Client: The target is a kringle domain of human apolipoprotein(a). The site mixes aromatic rings, positively charged arginines and small polar groups, many of them on loops. How does an antibody Fv cover the greasy parts while giving the polar ones partners in place of water?

The target sequence is: ECYHGNGQSYRGTYSTTVTGRTCQAWSSMTPHSHSRTPEYYPNAGLIMNYCRNPDAVAAPYCYTRDPGVRWEYCNLTQC

The starting Fv is: VH: EVQLVQSGAEVKKPGASVKVSCKASGYTFTEYYIHWVRQAPGQGLEWIGGIDAKTGETIYRRKFQGRVTMTADTSTSTVYMELSSLRSEDTAVYYCARDENGALAYWGQGTLVTVSS VL: DVQVTQSPSSLSASVGDRVTITCRSSQSDPRPALDNPYSWYLHKPGKAPQLLIYEASKRASGVPDRFSGSGSGTDFTLTISSLQPEDFATYYCMQLWNVRATFGQGTKVEIK

Here is the predicted structure of the unmutated complex.
């Protein structure tokens, strides 16, 4: 599974980070409280815990379910 | 409306323990961490720790590790903070707060704990 | 542990003055540049702290537009563009990272 450009258009269902951590759901505030929610970013595809790029950063990312690691890029390659 | 309502003021002697409660309402209790922050007289705000209201998982500031215990009771939507082996420097106003958007948006009214010999 | 250094510790100002308060975090994790979970609080004696700014630059609901925040990485600034009588208070910055909150030491803004 791969993403185009910087992954802002990625809408796949991958949900694992580069270190093997599971993504936190975008609508969840635990363990990491954040503002990247479907309410504030309704067009960014912030569904479930899928890797996304609402910020136009280098690649798709997510908040992690590990309290010791706030967010990471996802284990996806550029197409 | 989100509200956090704390238990009343306490007067304690050195060496005792204190347990402060924080009852939450107006939101889904299990969806957020609750943090505890204190302010001693003439001092700034100091974070003590936080608790995941769903799982009971805690993260404490290192300085308080071994003296603080936080618990959550989902049936009453209440978190508790217990601080043991009290010293005079633990005299402070203790606040609970709920995070939102990476910030502490909602605060309890504060609980004064006075430790005096 | 992350340290947050706030300056100045106090300042005297008049109504209408522009006030700038800065904070610096000791955190060097390169990931904070994406997500800036820095916030600013106003605190008056006898009241709970009040959130002013979250995510470095976003105003909390009901906060007047004279309050603005900026910064990225480790350096963050609160600016009050035209100080009002109700703004004389103590201000704190805070970083929330990996569930841990770290406050700056505070800045007391007093009437000149």
């Amino acid at each position: 599974e791969c993403y185009h450009g910087n992954g802002q258009s990625y809408r796949g269902t991958y949900s694992t980070t580069v270190t093997g951590r599971t993504c936190q759901a975008w609508s969840s505030m635990t363990p990491h409280s954040h503002s990247r929610t479907p309410e504030y970013y309704p067009n960014a595809g912030l569904i479930m815990n899928y890797c996304r790029n609402p910020d136009a950063v280098a690649a798709p990312y997510c908040y992690t379910r590990d309290p010791g690691v706030r967010w990471e890029y996802c284990n996806l390659t550029q197409c | 409306e989100v509200q956090l309502v704390q238990s009343g003021a306490e007067v304690k002697k050195p060496g005792a323990s204190v347990k402060v409660s924080c009852k939450a309402s107006g939101y889904t209790f299990t969806e957020y961490y609750i943090h505890w922050v204190r302010q001693a007289p003439g001092q700034g705000l100091e974070w003590i720790g936080g608790i995941d209201a769903k799982t009971g998982e805690t993260i404490y500031r290192r300085k308080f590790q071994g003296r603080v215990t936080m618990t959550a009771d989902t049936s009453t939507s209440t978190v508790y903070m217990e601080l043991s082996s009290l010293r005079s420097e633990d005299t402070a106003v203790y606040y609970c707060a709920r995070d939102e958007n990476g910030a502490l948006a909602y605060w309890g009214q504060g609980t004064l704990v006075t430790v005096s010999s | 542990d992350v340290q947050v250094t706030q300056s100045p510790s106090s300042l005297s100002a008049s109504v209408g003055d522009r006030v700038t308060i800065t904070c610096r975090s000791s955190q060097s994790d390169p990931r904070p540049a994406l997500d800036n979970p820095y916030s600013w609080y106003l605190h008056k004696p006898g009241k709970a702290p009040q959130l002013l700014i979250y995510e470095a630059s976003k105003r909390a609901s009901g906060v007047p537009d004279r309050f603005s925040g900026s910064g990225s990485g480790t350096d963050f600034t609160l600016t009050i563009s035209s100080l009002q009588p109700e703004d004389f208070a103590t201000y704190y910055c805070m970083q929330l990272w990996n569930v841990r909150a770290t406050f700056g030491q505070g800045t007391k803004v007093e009437i000149k």

Consultant: We can take it one replacement at a time, comparing each mutant with the parent, meaning the best design so far. All structures and binding effects here are inferred by computation, not observed. HC and LC mark the binder's heavy and light chains, and residues with neither label belong to the target. Numbering is sequential along each chain.

Client: HC Tyr33, in CDR-H1, rests against target Thr30 and Pro31. What does changing HC tyrosine 33 to glutamate do to binding?

Consultant: It is predicted to impair binding severely, and the mutant has no reliable pose. An aromatic ring probably suits the nonpolar face of proline, whereas a carboxylate would shed water there for little return.

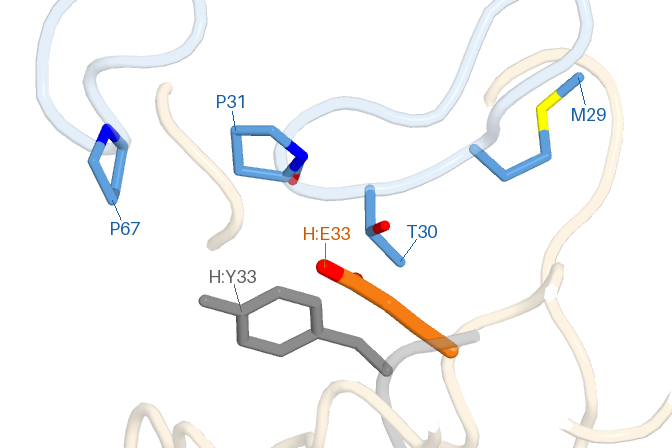
HC tyrosine 33 to glutamate, with the old side chain gray, the new one orange, and target Met29, Thr30, Pro31 and Pro67 blue. Only one of the repeated predictions is pictured each time, with dashes for its possible hydrogen bonds; only those that persist from model to model count as bonds in the text.

Client: LC Pro37, in CDR-L1, lies against target Arg70. Would LC proline 37 to glutamine be a gain or a loss?

Consultant: A predicted loss. Glutamine still touches Arg70 and a few contacts form elsewhere, but LC Asp35 loses its hydrogen bond to Tyr63 and LC Leu34 leaves Trp71. The longer side chain may unsettle the loop.

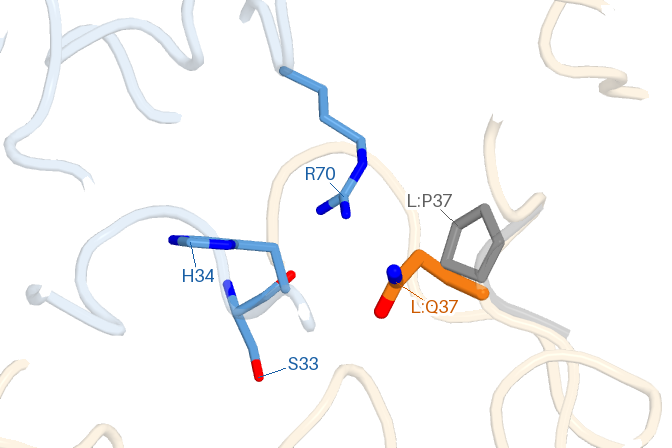
LC proline 37 to glutamine, with target Ser33, His34 and Arg70.

Client: In the same loop, LC Leu34 touches target Val57, Tyr61 and Trp71, and its backbone hydrogen-bonds to Arg36. Does LC leucine 34 to proline give better affinity than the parent has?

Consultant: Yes, better predicted affinity, and this mutant becomes the parent. The proline holds no steady target contact in this model, so contacts do not explain the gain. Its ring may restrict the loop to a useful shape.

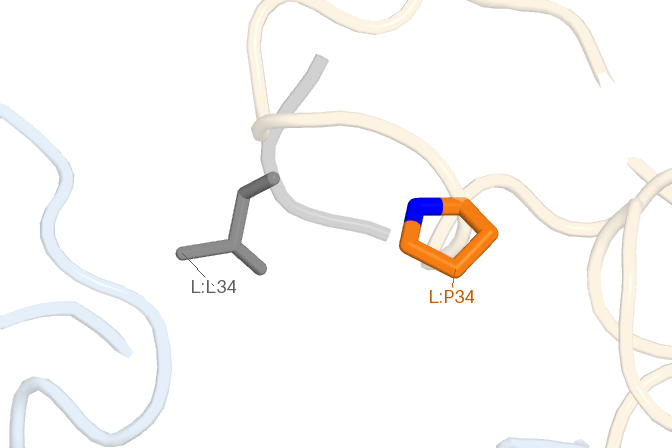
LC leucine 34 to proline, with the old binder laid onto the new pose and no target residue close enough to draw.

Client: LC Arg31, also in CDR-L1, now touches target Val57 and Trp71 and hydrogen-bonds to Tyr63, close to the like charges of Arg36 and Arg70. Explain the effect of LC arginine 31 to lysine.

Consultant: Computed binding is about unchanged, so the parent stays. Lysine makes no lasting contact, and HC Asn101 loses its backbone hydrogen bond to Ser33. The arginine's contacts seem to be worth little on balance.

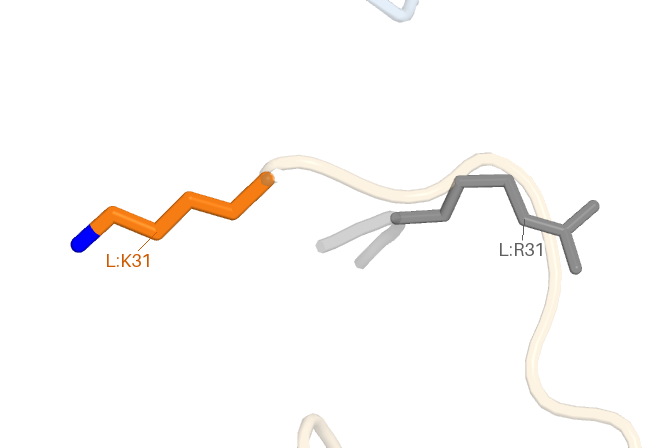
LC arginine 31 to lysine, with the old binder overlaid on the new pose and no target residue in range.

Client: HC Ala103, in CDR-H3, only grazes target Ser33. Is HC alanine 103 to threonine a gain or a loss?

Consultant: Probably a loss, by the prediction. Threonine also just brushes Ser33, while LC Pro34 picks up Arg36 and LC Glu55 settles against Ser35. Those contacts offer no explanation, though a branched side chain may fit the loop poorly.

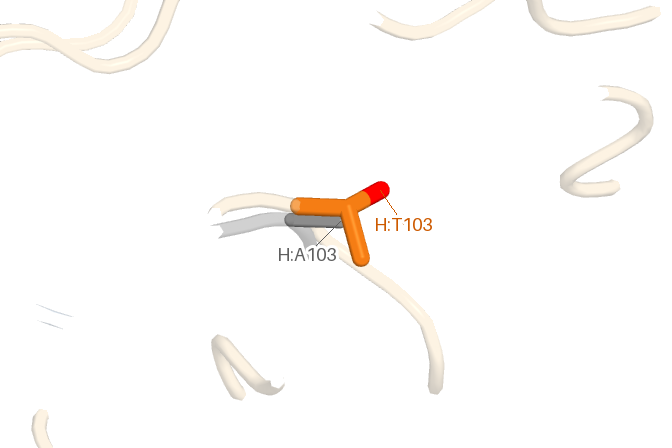
HC alanine 103 to threonine, with no target residue near enough to show.

Client: HC Glu57, in CDR-H2, has no persistent target contact. Does HC glutamate 57 to valine improve affinity?

Consultant: No, modelled affinity is about equal, and the parent is kept. Valine finds no steady partner either, which suggests that the charge at this position matters little.

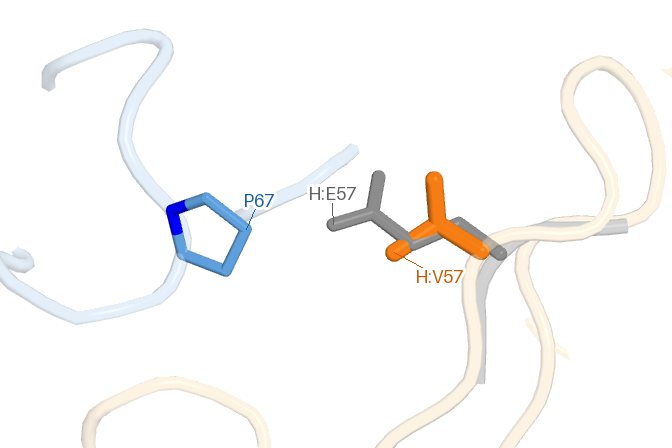
HC glutamate 57 to valine, with target Pro67.

Client: The backbone of HC Gly102, in CDR-H3, hydrogen-bonds to target Ser33. What does HC glycine 102 to histidine do?

Consultant: It greatly impairs predicted binding. Histidine keeps that bond and both touches and hydrogen-bonds to Arg70, while LC Pro37 loses its contact with that arginine. Further contacts form nearby, so the loss is hard to read from contacts alone. The ring may be too bulky for the space between Ser33 and Arg70.

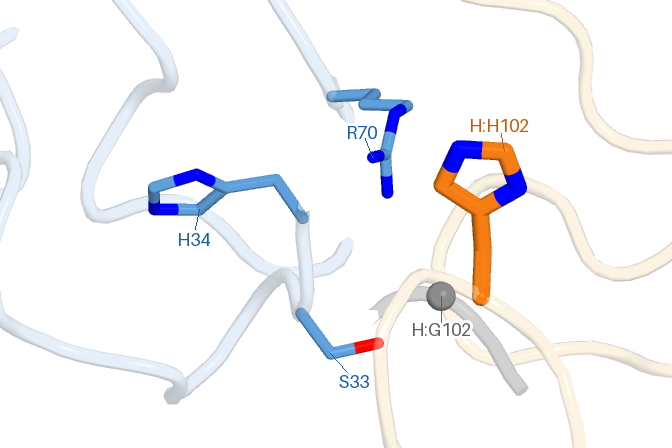
HC glycine 102 to histidine, with target Ser33, His34 and Arg70.

Client: LC Leu96, in CDR-L3, makes only glancing contact with target Ser33 and Arg70. Would LC leucine 96 to asparagine be a gain or a loss?

Consultant: A large computed loss. Asparagine skims Arg70 alone. Despite some new contacts elsewhere, LC Trp97 comes off Arg70, HC Tyr33 comes off Thr30, and LC Asn98 loses its hydrogen bond to Gly68. The leucine likely gives hydrophobic support to the residues that do meet the target.

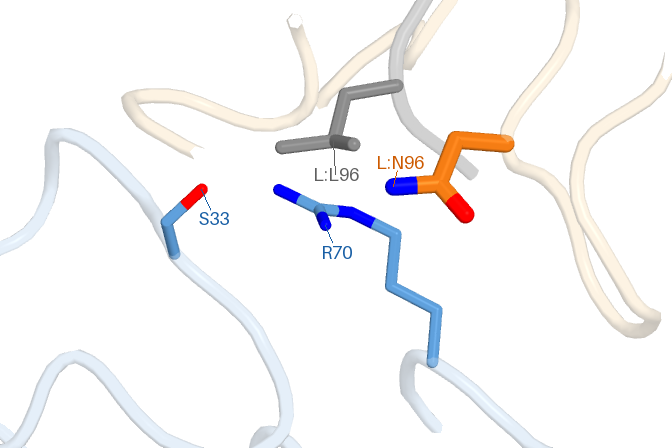
LC leucine 96 to asparagine, with target Ser33 and Arg70.

Client: HC Asp99, in CDR-H3, hydrogen-bonds to target Ser33. Does HC aspartate 99 to leucine give better affinity?

Consultant: No, far poorer predicted affinity, with no dependable placement of the binder. Leucine cannot accept a hydrogen bond, so it would presumably leave the serine facing hydrocarbon where it had a polar partner.

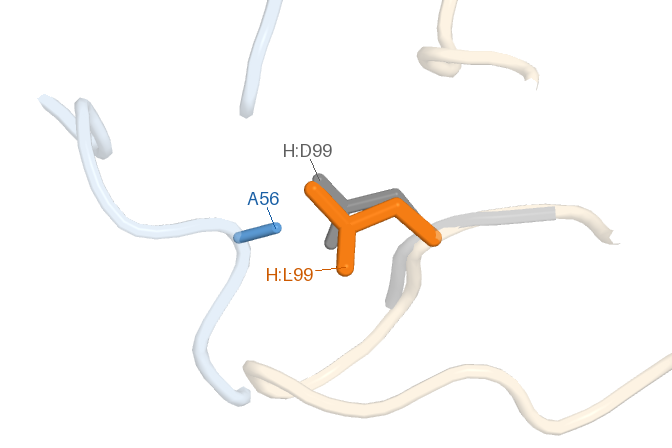
HC aspartate 99 to leucine, with the old binder laid onto the new pose and target Ala56 drawn.

Client: LC Val99, in CDR-L3, sits against target Pro31 and Pro67. Explain what LC valine 99 to glycine does.

Consultant: It is expected to impair binding sharply, and the modelled pose becomes uncertain. Glycine has no side chain to span the two prolines, so it probably leaves a gap and may loosen the loop too.

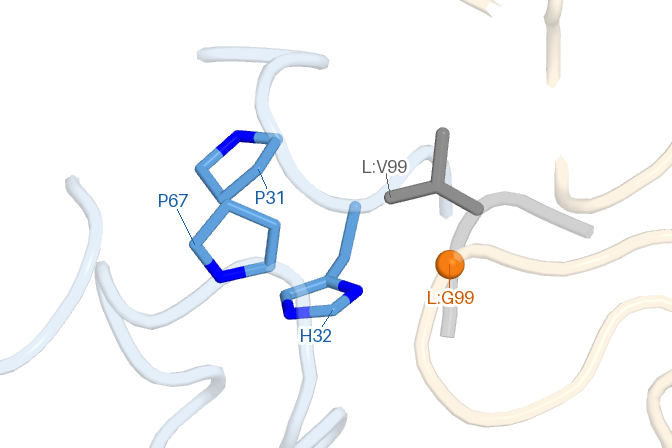
LC valine 99 to glycine, with target Pro31, His32 and Pro67.

Client: Its neighbor LC Asn98 hydrogen-bonds to the backbone of target Gly68 and Arg70, and touches Gly68 and Val69. Is LC asparagine 98 to aspartate a gain or a loss?

Consultant: A heavy predicted loss. Aspartate keeps the packing and the bond to Arg70 but loses the bond to Gly68. Other contacts shift, with HC Tyr32 leaving Met29. An amide can both donate and accept hydrogen bonds, whereas a carboxylate only accepts, and this stretch of backbone appears to need both.

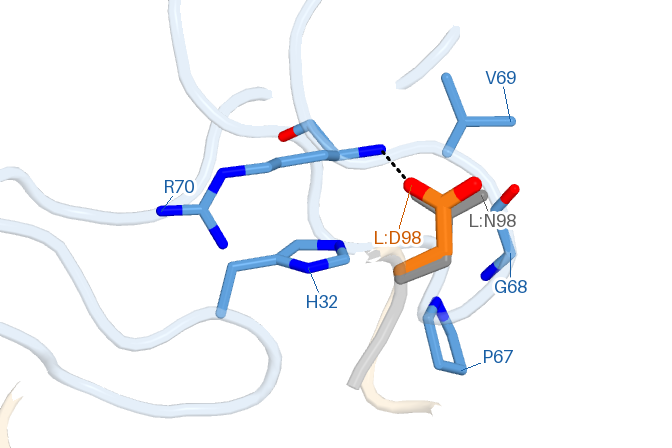
LC asparagine 98 to aspartate, with target His32, Pro67, Gly68, Val69 and Arg70.

Client: In the current parent, LC Asp35 of CDR-L1 just brushes target Arg36. Does LC aspartate 35 to glutamine raise affinity?

Consultant: No, computed affinity is much poorer. Glutamine touches and hydrogen-bonds to Arg70 and Trp71, but LC Pro37 leaves Arg70 and HC Asn101 loses its bond to Ser33. Giving up a negative charge near two target arginines may cost more than the new bonds repay.

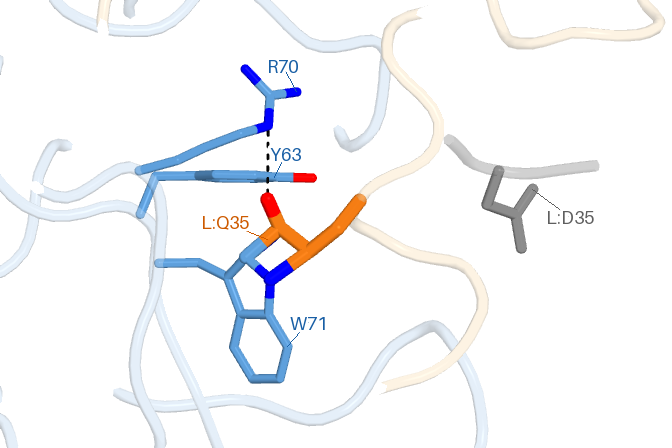
LC aspartate 35 to glutamine, with the old binder overlaid on the new pose beside target Tyr63, Arg70 and Trp71.

Client: LC Pro37 still rests on target Arg70 in the parent. What does LC proline 37 to glycine do?

Consultant: It enhances predicted binding and is carried forward alongside LC Pro34. Glycine has no steady target contact and HC Asn101 loses its bond to Ser33, but LC Ala33 now reaches Trp71. Since glutamine fares worse here, the benefit plausibly comes from glycine's small size or backbone freedom, beyond simply removing proline.

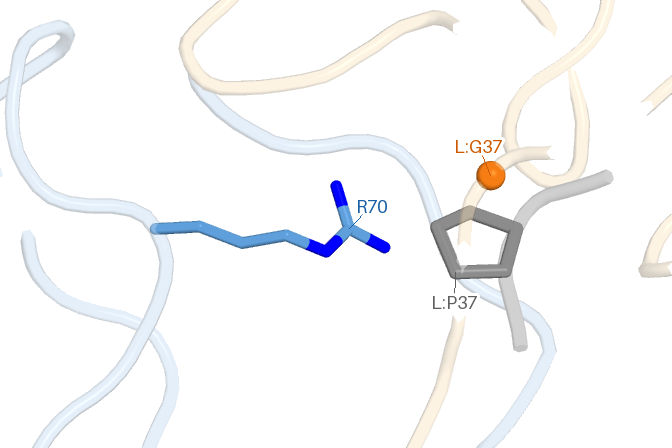
LC proline 37 to glycine, with target Arg70.

Client: HC Lys54, in CDR-H2, has no regular partner on the target. Would HC lysine 54 to glutamate be a gain or a loss?

Consultant: A large loss in the prediction. Glutamate has no partner either. Some contacts appear elsewhere, while LC Ala33 leaves Trp71 and LC Asn98 leaves Val69. The charge reversal may act indirectly, but local contacts do not account for it.

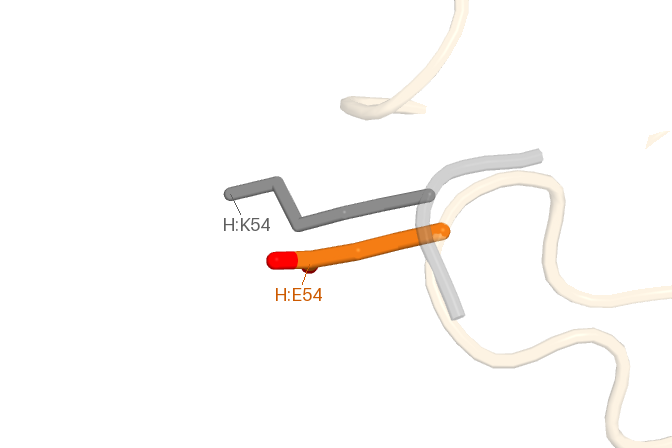
HC lysine 54 to glutamate, with no target residue within drawing distance.

Client: Return to HC Tyr33, lying on target Thr30 and Pro31. Does HC tyrosine 33 to tryptophan give better affinity?

Consultant: No, predicted affinity is about equal, so tyrosine stays. Tryptophan covers the same two residues, and LC Asp29 gains a hydrogen bond to Trp71. Set beside the glutamate mutant, this suggests that an aromatic face matters and that enlarging it adds little.

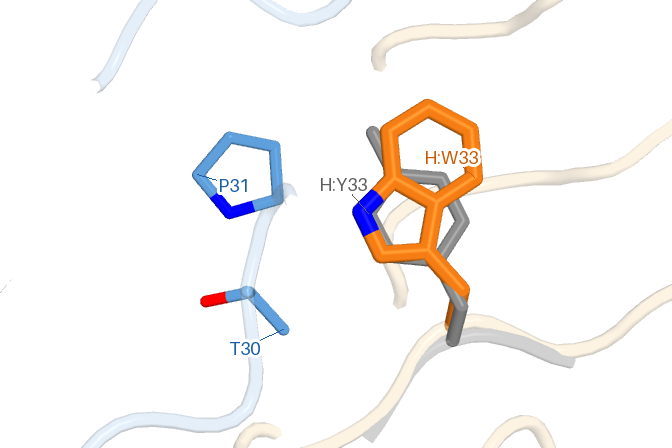
HC tyrosine 33 to tryptophan, with target Thr30 and Pro31.

Client: LC Trp97, in CDR-L3, presses against target Arg70 and Trp71. Explain the effect of LC tryptophan 97 to aspartate.

Consultant: It badly impairs modelled binding, and no trustworthy pose emerges. Although aspartate could in principle pair with arginine, it probably cannot replace the broad surface that the indole ring offers both residues.

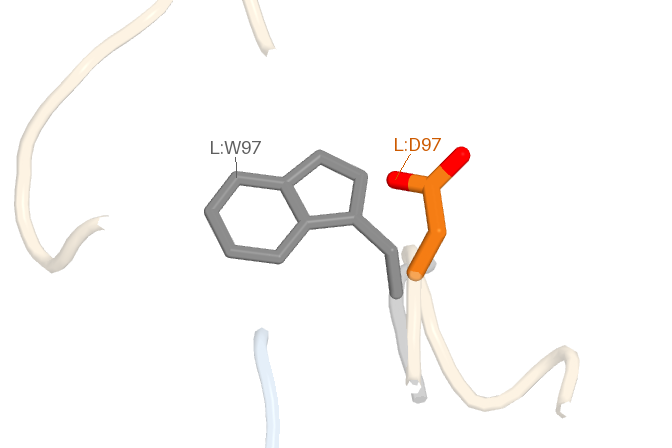
LC tryptophan 97 to aspartate, with the old binder laid onto the new pose and no target residue close enough to show.

Client: HC Ala103 remains at the very edge of contact with target Ser33. Is HC alanine 103 to histidine a gain or a loss?

Consultant: A large predicted loss, with no convincing arrangement of the complex. Together with the probable loss for threonine, it suggests that this position has room only for something small.

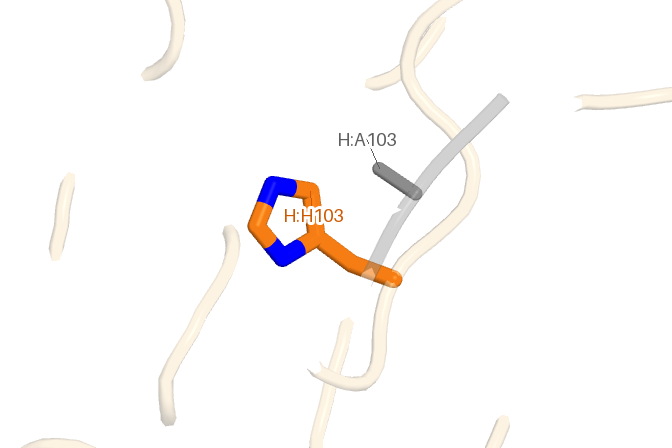
HC alanine 103 to histidine, with no target residue in range.

Client: HC Gly102 still bonds to target Ser33 through its backbone. Does HC glycine 102 to serine improve on the parent's affinity?

Consultant: Yes, computed affinity is better, and this mutant becomes the parent. Serine keeps the original bond and adds hydrogen bonds to the backbone of Ser33 and to Arg70. HC Asn101 also regains its bond to Ser33. A small hydroxyl seems able to link the two target loops without the bulk of histidine.

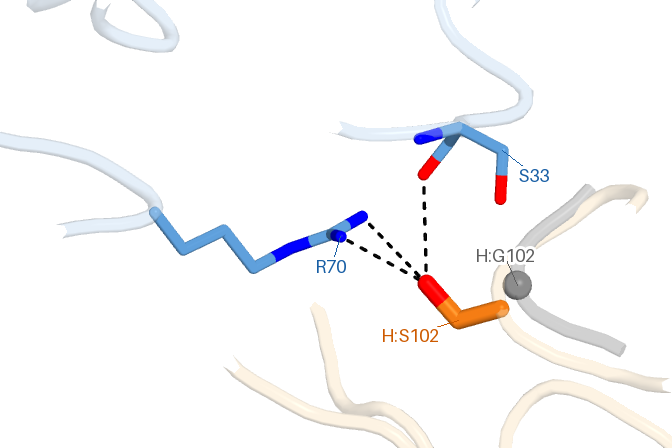
HC glycine 102 to serine, with target Ser33 and Arg70.

Client: LC Arg31 now lies against target Trp71 and Tyr73. What does LC arginine 31 to tyrosine do?

Consultant: It leaves predicted binding about unchanged and is not kept. Tyrosine forms no stable target contact. As with lysine, losing the arginine's contacts costs little, so this position appears tolerant.

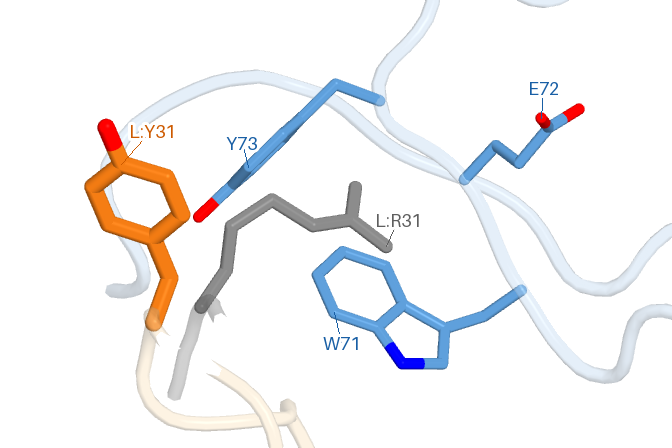
LC arginine 31 to tyrosine, with target Trp71, Glu72 and Tyr73.

Client: Which design comes out best overall?

Consultant: The one combining LC leucine 34 to proline, LC proline 37 to glycine and HC glycine 102 to serine. It is predicted to bind far better than the starting Fv, and its interface is modelled with confidence.

Its sequence is: VH: EVQLVQSGAEVKKPGASVKVSCKASGYTFTEYYIHWVRQAPGQGLEWIGGIDAKTGETIYRRKFQGRVTMTADTSTSTVYMELSSLRSEDTAVYYCARDENSALAYWGQGTLVTVSS VL: DVQVTQSPSSLSASVGDRVTITCRSSQSDPRPAPDNGYSWYLHKPGKAPQLLIYEASKRASGVPDRFSGSGSGTDFTLTISSLQPEDFATYYCMQLWNVRATFGQGTKVEIK

In this complex LC Pro34 does meet the target, touching Asp55, Tyr61 and Trp71, with a backbone hydrogen bond to Arg36. LC Asp35 forms a salt bridge with Arg70 and a hydrogen bond to Tyr63, as it does in the starting design.

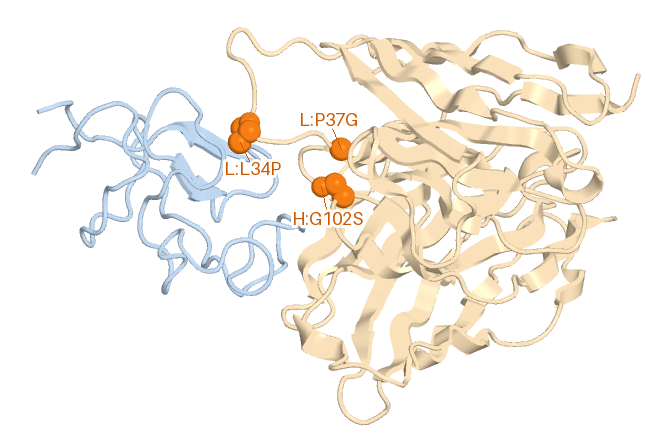
The whole final complex, with the target pale blue, the binder pale orange and the side chains that differ from the start as orange spheres.

Client: So what does this target want from a binder?

Consultant: The predictions favor nonpolar cover for its prolines and for the Arg70 and Trp71 surface. That means an aromatic ring at HC position 33, valine at LC 99 and tryptophan at LC 97, apparently supported by LC Leu96. HC Tyr32 also covers Met29, though no mutant tests it.

For the polar groups, they favor closely matched partners: HC Asp99 for Ser33, a small hydroxyl at HC 102 linking Ser33 to Arg70, the amide of LC Asn98 for exposed backbone, and the negative charge of LC Asp35 near Arg70. LC Glu55, also untested, pairs with Arg36. In CDR-L1 they favor proline at LC 34 and glycine at LC 37, probably for loop shape, while LC 31 and HC 57 tolerate the replacements tried.

They argue against bulk at HC 102 and 103, glutamine at LC 37, stripping away the nonpolar contacts, and putting acids at HC 33, HC 54, LC 97 or LC 98, despite the target's arginines. Extra contacts alone are a poor guide to predicted affinity here, because a side chain also seems to need to fit its own loop.